User: I have a helical minibinder designed against a putative nucleotidyltransferase from Halobacteria. How does it sit?

Target: MASSVDSTADSVDVDGLRTVLDRENVVFAVLFGSHARGEATDRSDVDIAIQFSPELDAVDRFRCRNRIDATLQAHADGFVDVSDLASLPTGVAYAALRDGTVLTGEETAVESHRSELEAETETDNTDATAFIDRLARGDT

Starting design: MSLSLEILALIFRVAYYASAGREEEADEAAEELAEEARREGLPSEEAYEEFYRLYAELSRRYRERRLRRRR

Predicted starting complex, target first:
């Protein structure tokens, strides 16, 4: 049953990633991208999105992300790419939480944040649809 | 819209040390970057988004070069 959770373990030290990410400033972290879909090769990027503590400002998030990135290097054969979830486009962040594998943090916190992003994505799609309609009519 | 040479040099240092697994030096460079950004009056959120983009590209390039050398 649980074997599918770690299907990428051959080239990625998932337990090592979890240990690095299990720290006070990280609310949750998810593995996404090709490794989460089981499509990765030895050279594929390891894509990790992090929800940082809301108490961190932009400077502290930048420093914390860089420190985590430097530490995670030892735990995968490919490149580890660490993203600040708050800095991702809303649709990308939503997809990462919808399709990704939770590495650390409460699953209920992940689900709650995904629902917030879903509402934002629906609003953005409505605006994009209106914009596209204007282009089709030639009003711009 | 170009970043100053001082900012660029600090971003290079952060990316270099981070790609080499040298956490403390990377963090020290990131602190210097933050101080220089403040000195230059850069907007906090927008500037750090641009720093992230450049850092990520440099870090990937350094890792790729290191992996090729290992064979």
């Amino acid at each position: 049953m649980a074997s599918s959770v770690d299907s990428t373990a051959d080239s990625v030290d998932v337990d090592g990633l979890r240990t690095v990410l299990d720290r006070e400033n990280v609310v949750f972290a998810v593995l996404f991208g090709s490794h989460a879909r089981g499509e990765a090769t030895d050279r594929s990027d390891v894509d990790i999105a992090i929800q940082f503590s809301p108490e961190l400002d932009a400077v502290d998030r930048f420093r914390c992300r860089n420190r985590i990135d430097a530490t995670l290097q030892a735990h995968a054969d490919g490149f580890v790419d660490v993203s600040d979830l708050a800095s991702l486009p809303t649709g990308v962040a939503y997809a990462a939480l919808r399709d990704g594998t939770v590495l650390t943090g409460e699953e209920t916190a992940v689900e709650s944040h995904r629902s917030e992003l879903e509402a934002e994505t629906e609003t953005d799609n409505t605006d994009a649809t209106a914009f596209i309609d204007r282009l089709a009519r030639g009003d711009t | 819209m170009s970043l100053s040479l001082e900012i660029l040099a600090l971003i290079f240092r952060v990316a270099y040390y981070a790609s080499a697994g040298r956490e403390e030096e990377a963090d020290e460079a990131a602190e210097e970057l933050a101080e220089e950004a403040r000195r230059e009056g850069l907007p906090s959120e927008e500037a750090y988004e641009e720093f992230y983009r450049l850092y990520a590209e440099l870090s990937r390039r350094y890792r790729e070069r290191r992996l090729r050398r290992r064979r």

Advisor: The structures are computed, as is every verdict on whether binding rises, falls or holds; nothing is measured. The binder lies along the target helix running from Ala58 to Ala74. Binder Leu33, Tyr48, Phe51 and Tyr52 gather around target Phe62, while binder Asp27, Glu31 and Glu45 pair with target arginines. Farther along, binder Tyr55 hydrogen-bonds to target Asp69, and binder Arg60 reaches Asp45 in a target loop.

User: Binder Val14 rests against target Asn66, and binder Tyr52 against target Phe62 and Arg65. Would ordering V14R with Y52W give me a better binder?

Advisor: No, a far worse one is predicted, with no reliable placement on the target. Both side chains grow and may not fit in these surroundings. The starting design remains the current lead.

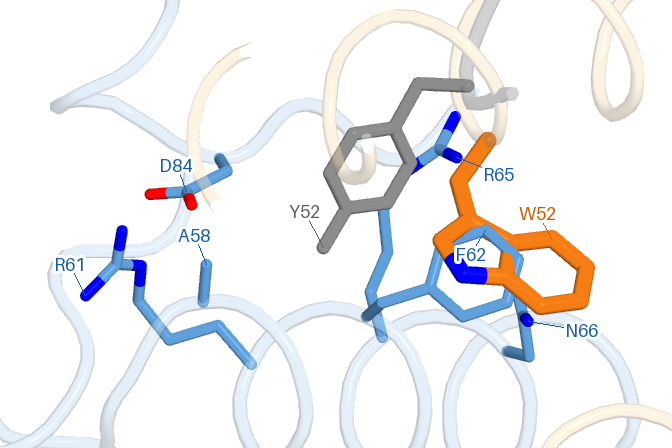
Y52W overlaid on the starting pose near target Phe62, Arg65 and Asn66, with the old side chain gray, the new one orange and target residues blue. In every panel, a dashed line is a polar contact in that particular model; the text counts only contacts that most of the models share.

User: Binder Glu23 hydrogen-bonds to target Thr71, and binder Phe51 touches target Phe62. Can E23R with F51Y be regarded as beneficial?

Advisor: No, the pair is predicted to be strongly detrimental, and no convincing complex forms. Arginine might be repelled by target Arg67, or the new hydroxyl might be poorly accommodated.

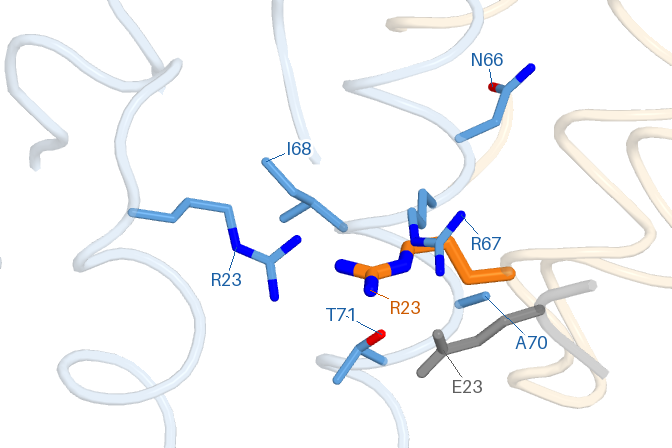
E23R overlaid on the starting pose near target Arg67, Ala70 and Thr71.

User: Take V14R and Y52W again, adding R38E and S59K, where binder Arg38 and Ser59 make no lasting target contact. Does this favour or disfavour binding?

Advisor: It strongly favours predicted binding, and this mutant becomes the current lead. The pose shifts. Binder Arg14 hydrogen-bonds to target Asn66 and, like Lys59, forms a salt bridge with target Asp69. Lys59 also leans on target Phe79. Binder Glu38 pairs with target Arg63 and touches Val59, while Trp52 covers target Arg65, Asn66, Asp69 and Val82.

Since V14R and Y52W fare badly as a pair, R38E, S59K or both make the difference, probably by matching the target's charges.

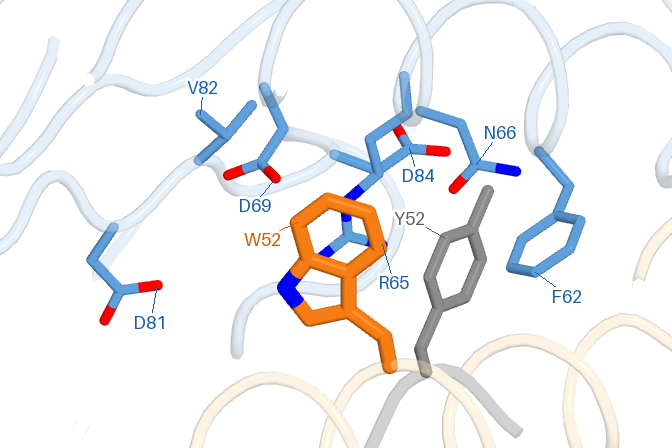
Y52W among target Arg65, Asn66, Asp69 and Val82.

User: Binder Glu38 now contacts target Val59 and Arg63. Choose one label for E38W: beneficial, detrimental or neutral.

Advisor: Detrimental, with a large predicted loss and no dependable pose. Tryptophan adds bulk and cannot form the salt bridge, which suggests that the negative charge matters here.

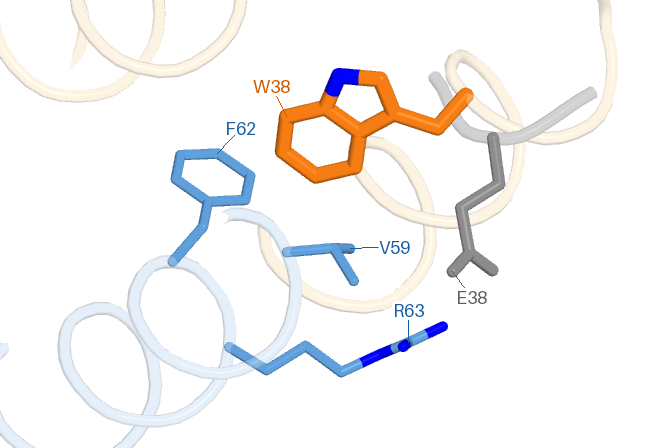
E38W overlaid on the lead's pose near target Val59, Phe62 and Arg63.

User: Binder Glu49 pairs with target Arg65 and hydrogen-bonds to Ser87. Would E49V give me a better binder than I have now?

Advisor: No, it is expected to be much worse, and its placement is uncertain. Valine is short and nonpolar, so it presumably leaves both partners unsatisfied.

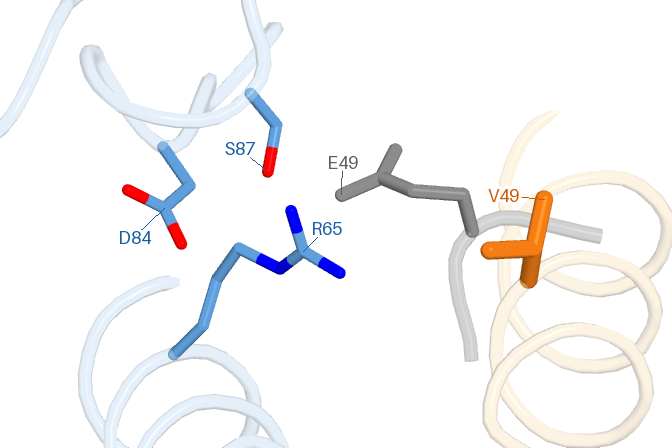
E49V with target Arg65, Asp84 and Ser87.

User: Binder Glu31 pairs with target Arg63, while binder Glu45 pairs with target Arg61 and touches Ala58. Is E31I with E45Q beneficial?

Advisor: No, it is computed to be very detrimental, with no credible binding arrangement. Removing negative charge opposite an arginine-rich surface is the likely cause, though either mutation could be responsible.

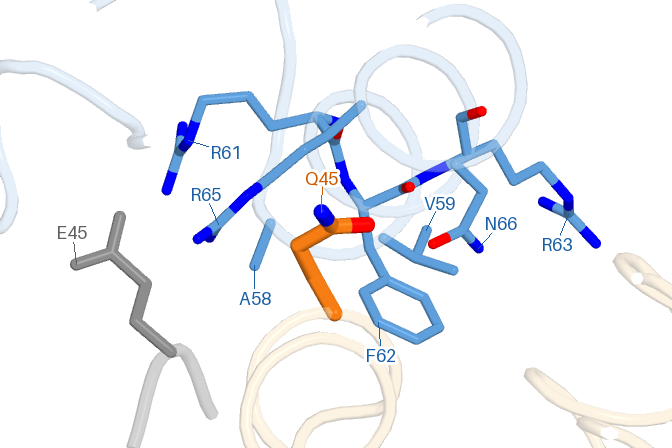
E45Q overlaid on the lead's pose near target Ala58 and Arg61.

User: Binder Ala56 only grazes target Phe79. Comment on whether A56S favours binding.

Advisor: It favours binding in the prediction, and joins the current lead. Serine brushes target Phe79 and Asp81, while binder Asp27 loses its salt bridge to target Arg67. A small hydroxyl may suit this polar edge, but such faint contacts do not really explain the gain.

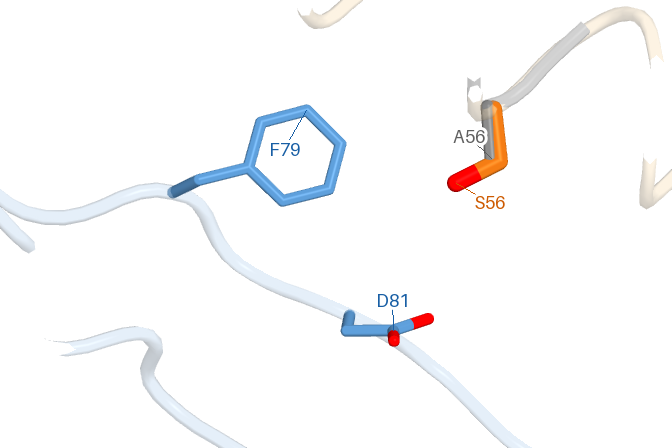
A56S beside target Phe79 and Asp81.

User: Binder Ala34 sits against target Phe62 and Arg63, and Glu38 contacts target Val59 and Arg63. Which label fits A34S with E38L?

Advisor: Detrimental, by a wide predicted margin. Binder Leu38 keeps touching target Val59 but has no salt bridge, and Ser34 loses target Phe62. Contacts shift elsewhere too, with binder Glu49 no longer pairing with target Arg65. The result fits a need for acid at position 38, although the serine may share the blame.

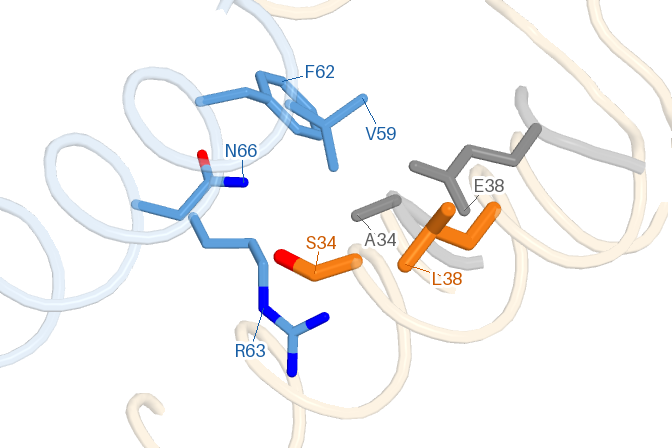
A34S and E38L near target Val59, Phe62 and Arg63.

User: Binder Pro43 lies in a loop and has no persistent contact with the target. Would ordering P43A get me a better binder?

Advisor: Yes, a better one is predicted, so the current lead takes it on. Alanine makes no regular contact either, leaving the gain unexplained by the interface. Perhaps a freer loop lets the helices settle more comfortably.

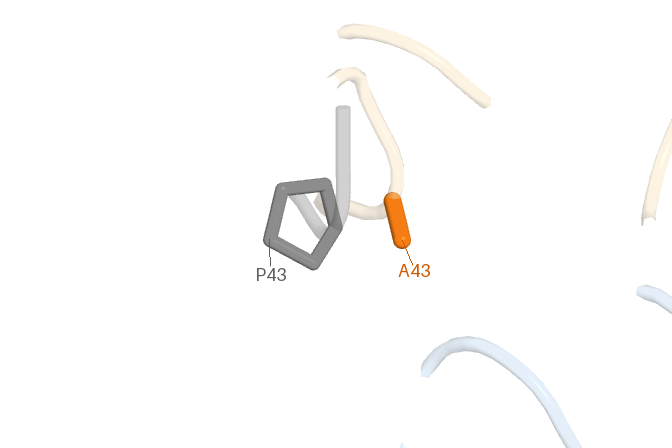
P43A, with no target residue close enough to be drawn.

User: Binder Glu45 contacts target Ala58 and Arg61, while binder Arg60 pairs with target Asp45 and rests on Phe79. Can E45Y with R60F be considered beneficial?

Advisor: No, it is modelled as highly detrimental. Binder Tyr45 merely skims target Ala58, Arg61 and Ala86, and Phe60 hardly reaches target Phe79. The rings apparently provide too little packing to repay the lost salt bridges.

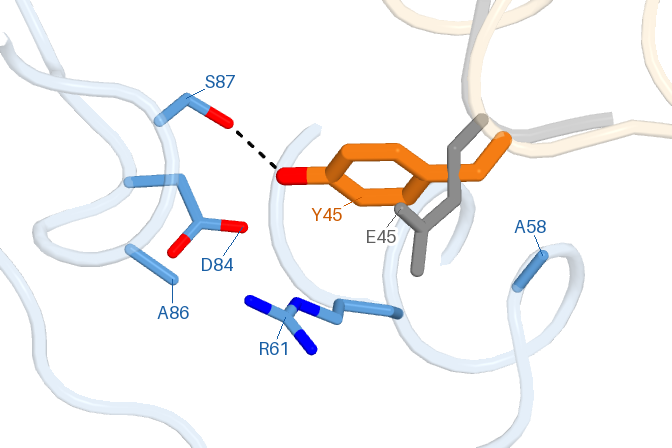
E45Y near target Ala58, Arg61 and Ala86.

User: Binder Tyr48 covers target Ala58, Val59 and Phe62. Does Y48L favour or disfavour binding?

Advisor: It heavily disfavours predicted binding, and the mutant finds no well-defined pose. Leucine is chemically reasonable for this hydrophobic patch, so the trouble may be how it fits among its present binder neighbours.

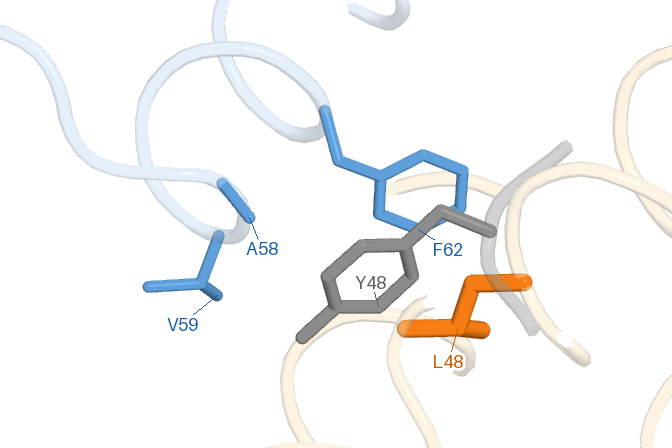
Y48L overlaid on the lead's pose near target Ala58, Val59 and Phe62.

User: Binder Arg14 and Lys59 pair with target Asp69, Ala34 touches target Phe62 and Arg63, and Glu38 pairs with that arginine. How would you label R14I, A34V, E38R and K59R together?

Advisor: Severely detrimental in the prediction, with no trustworthy complex. Isoleucine removes a charge partner for target Asp69, valine may crowd a close contact, and binder Arg38 would face another positive charge. K59R keeps its charge but cannot be judged in this company.

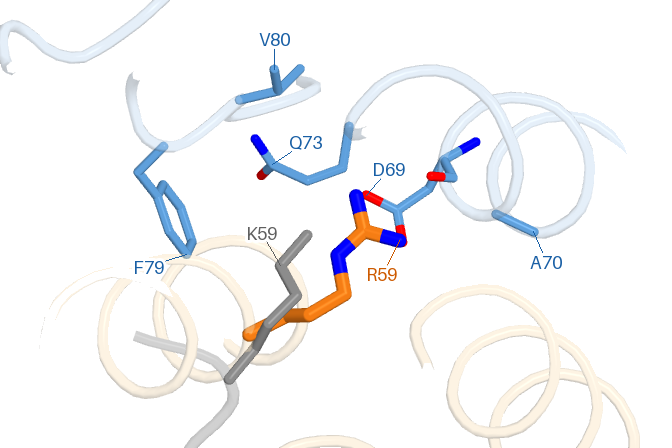
K59R overlaid on the lead's pose near target Asp69, Gln73 and Phe79.

User: Binder Arg60 contacts target Asp45 and Phe79. Would R60N alone give me a better binder?

Advisor: No, a worse one is expected. Asparagine loses the salt bridge and only just reaches target Phe79. Arginine probably suits this spot because its length supplies packing while its tip meets the acid.

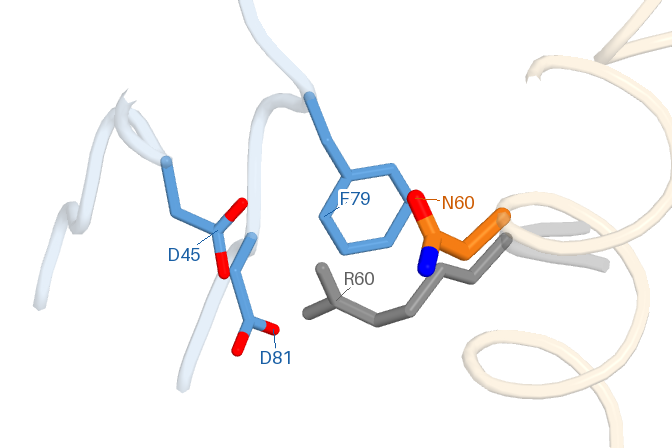
R60N near target Asp45, Phe79 and Asp81.

User: Binder Glu45, Lys59 and Arg60 pair with target Arg61, Asp69 and Asp45 respectively, and binder Arg71 lies near the like-charged target Arg43. Is combining E45L, K59R, R60Y and R71H beneficial?

Advisor: No, the computed effect is sharply detrimental, and the pose is unresolved. Any relief of repulsion from histidine is plausibly outweighed by losing the charges at binder positions 45 and 60.

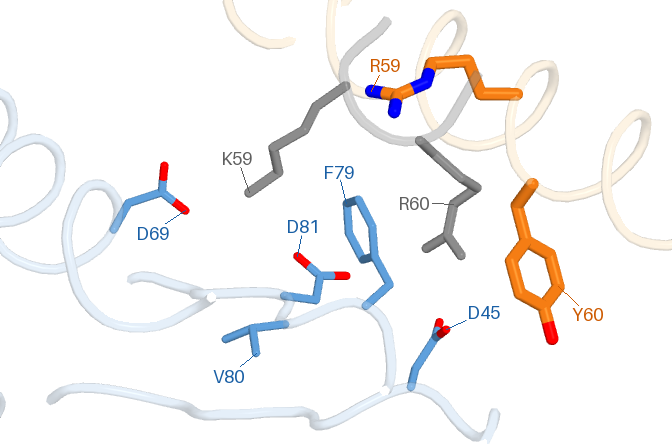
K59R and R60Y overlaid on the lead's pose near target Asp45, Asp69 and Phe79.

User: Back to binder Glu49, which engages target Arg65 and Ser87. Comment on how E49P affects binding.

Advisor: It greatly disfavours modelled binding. Proline makes no sustained target contact, and a new hydrogen bond from binder Lys59 to target Gln73 does not compensate. Proline may also distort the helix, but the similar result with valine points to the missing glutamate.

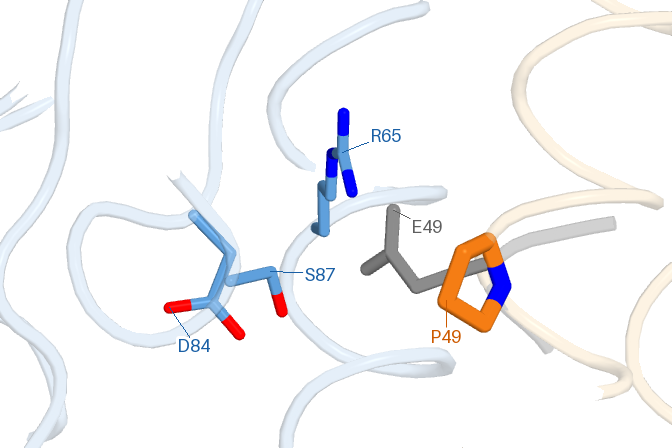
E49P near target Arg65, Asp84 and Ser87.

User: Binder Arg14 engages target Asn66 and Asp69, and binder Glu23 lies against target Ala70 and Thr71. Pick a label for R14K with E23D.

Advisor: Detrimental, according to the prediction. Lysine retains the partners of arginine and adds target Ala70, which the shorter aspartate no longer touches. Elsewhere, binder Ala26, Asp27 and Ala30 gain packing, while Glu31, Ala34 and Glu45 lose some around target Ala58, Phe62 and Arg63. Preserving charge may be insufficient when altered side-chain lengths change how the binder sits.

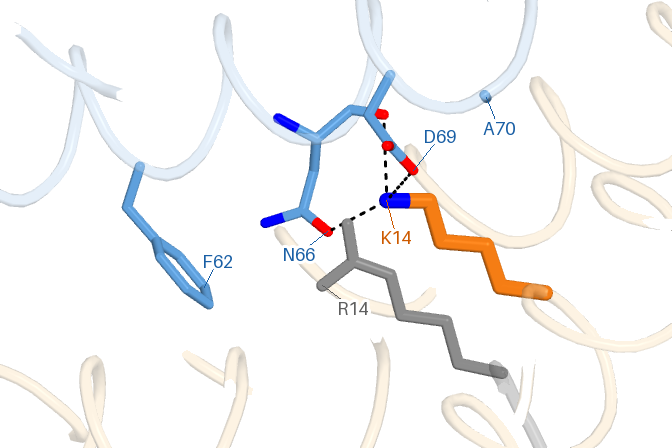
R14K near target Asn66, Asp69 and Ala70.

User: Binder Glu49 engages target Arg65 and Ser87, Trp52 covers target Phe62, Arg65 and Asp69, Lys59 contacts target Asp69 and Phe79, and Arg71 is near target Arg43. Would ordering E49N, W52E, K59Q and R71W together improve my binder?

Advisor: No, it is predicted to be far worse, with no settled position on the target. Giving up salt bridges and the central aromatic ring at once is probably too costly, though the individual effects cannot be separated.

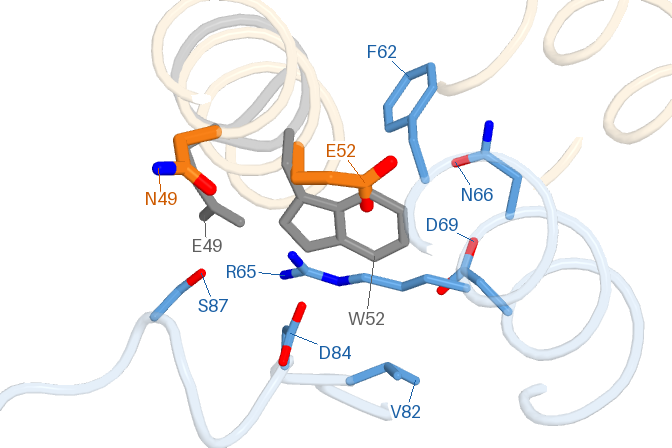
W52E and E49N overlaid on the lead's pose near target Phe62, Arg65, Asp69 and Ser87.

User: Binder Tyr48 lies over target Ala58, Val59 and Phe62, and binder Phe51 also touches Phe62. Can Y48L with F51L be regarded as beneficial?

Advisor: Yes, it is predicted to be beneficial, and both mutations enter the current lead. Binder Leu48 keeps the tyrosine's partners, while Leu51 only brushes target Phe62. Binder Glu38 regains contact with target Val59, and Leu33 loses target Phe62.

Y48L alone is strongly unfavourable, so its effect depends on position 51. The smaller neighbour may let leucine settle onto the patch, although F51L by itself is untested.

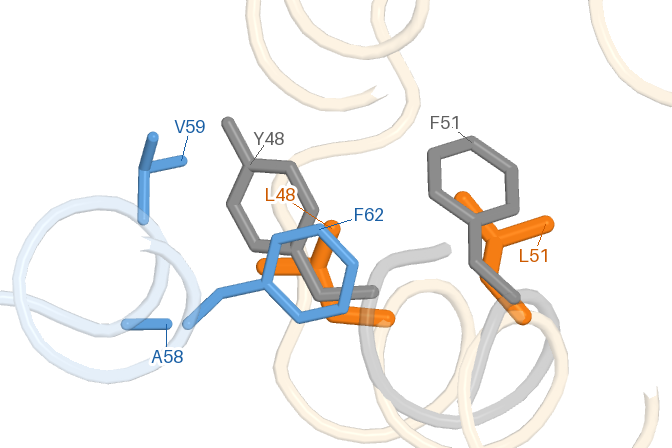
Y48L and F51L near target Ala58, Val59 and Phe62.

User: Binder Trp52 spans target Phe62, Arg65, Asn66 and Asp69. Does W52D favour or disfavour binding?

Advisor: It strongly disfavours computed binding. Aspartate touches target Phe62 and pairs with Arg65, but loses Asn66 and Asp69, while binder Glu49 gives up its own bridge to that arginine. The mutant seems to exchange one salt bridge for another while sacrificing broad packing.

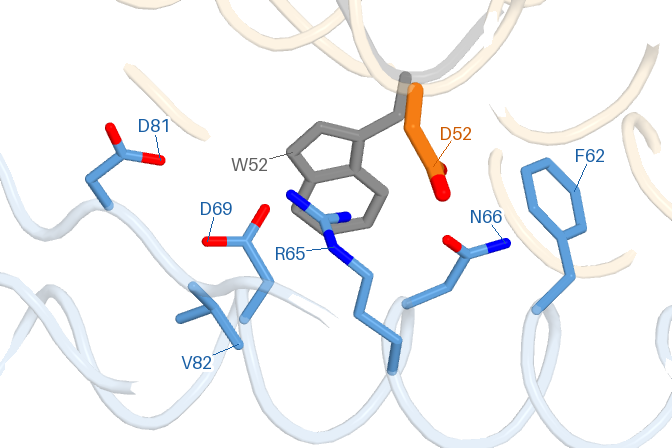
W52D near target Phe62, Arg65, Asn66 and Asp69.

User: Which design comes out best overall?

Advisor: The one carrying V14R, R38E, P43A, Y48L, F51L, Y52W, A56S and S59K. Its predicted binding is far better than the starting design's, and its interface is modelled with confidence.

Final design: MSLSLEILALIFRRAYYASAGREEEADEAAEELAEEAEREGLASEEALEELWRLYSELKRRYRERRLRRRR

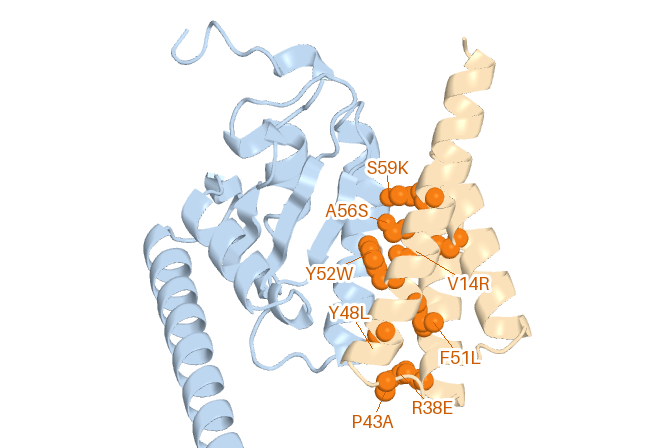
The whole final complex, with the target pale blue, the binder pale orange and side chains that differ from the start as orange spheres.

User: What does this target want from a binder?

Advisor: The predictions favour a hydrophobic centre flanked by matched charges. Binder Trp52 spreads across target Phe62 through Asp69, Ala34 sits close against Phe62, and Leu48 covers the patch by target Val59 when accompanied by Leu51.

Acids at binder positions 27, 31, 38, 45 and 49 face target Arg61, Arg63, Arg65 and Arg67, with single mutations supporting Glu38 and Glu49 most directly. Long positive side chains at binder positions 14 and 59 meet target Asp69, alongside a hydrogen bond from Tyr55, and binder Arg60 reaches target Asp45 and Phe79. Ser56 and Ala43 are also preferred, for less clear reasons.

The predictions argue against trading salt bridges for hydrophobic bulk, shortening Arg60 or replacing Trp52 with a small acid. They also favour judging mutations in combination, since one that fares badly in one setting can belong to the best design in another.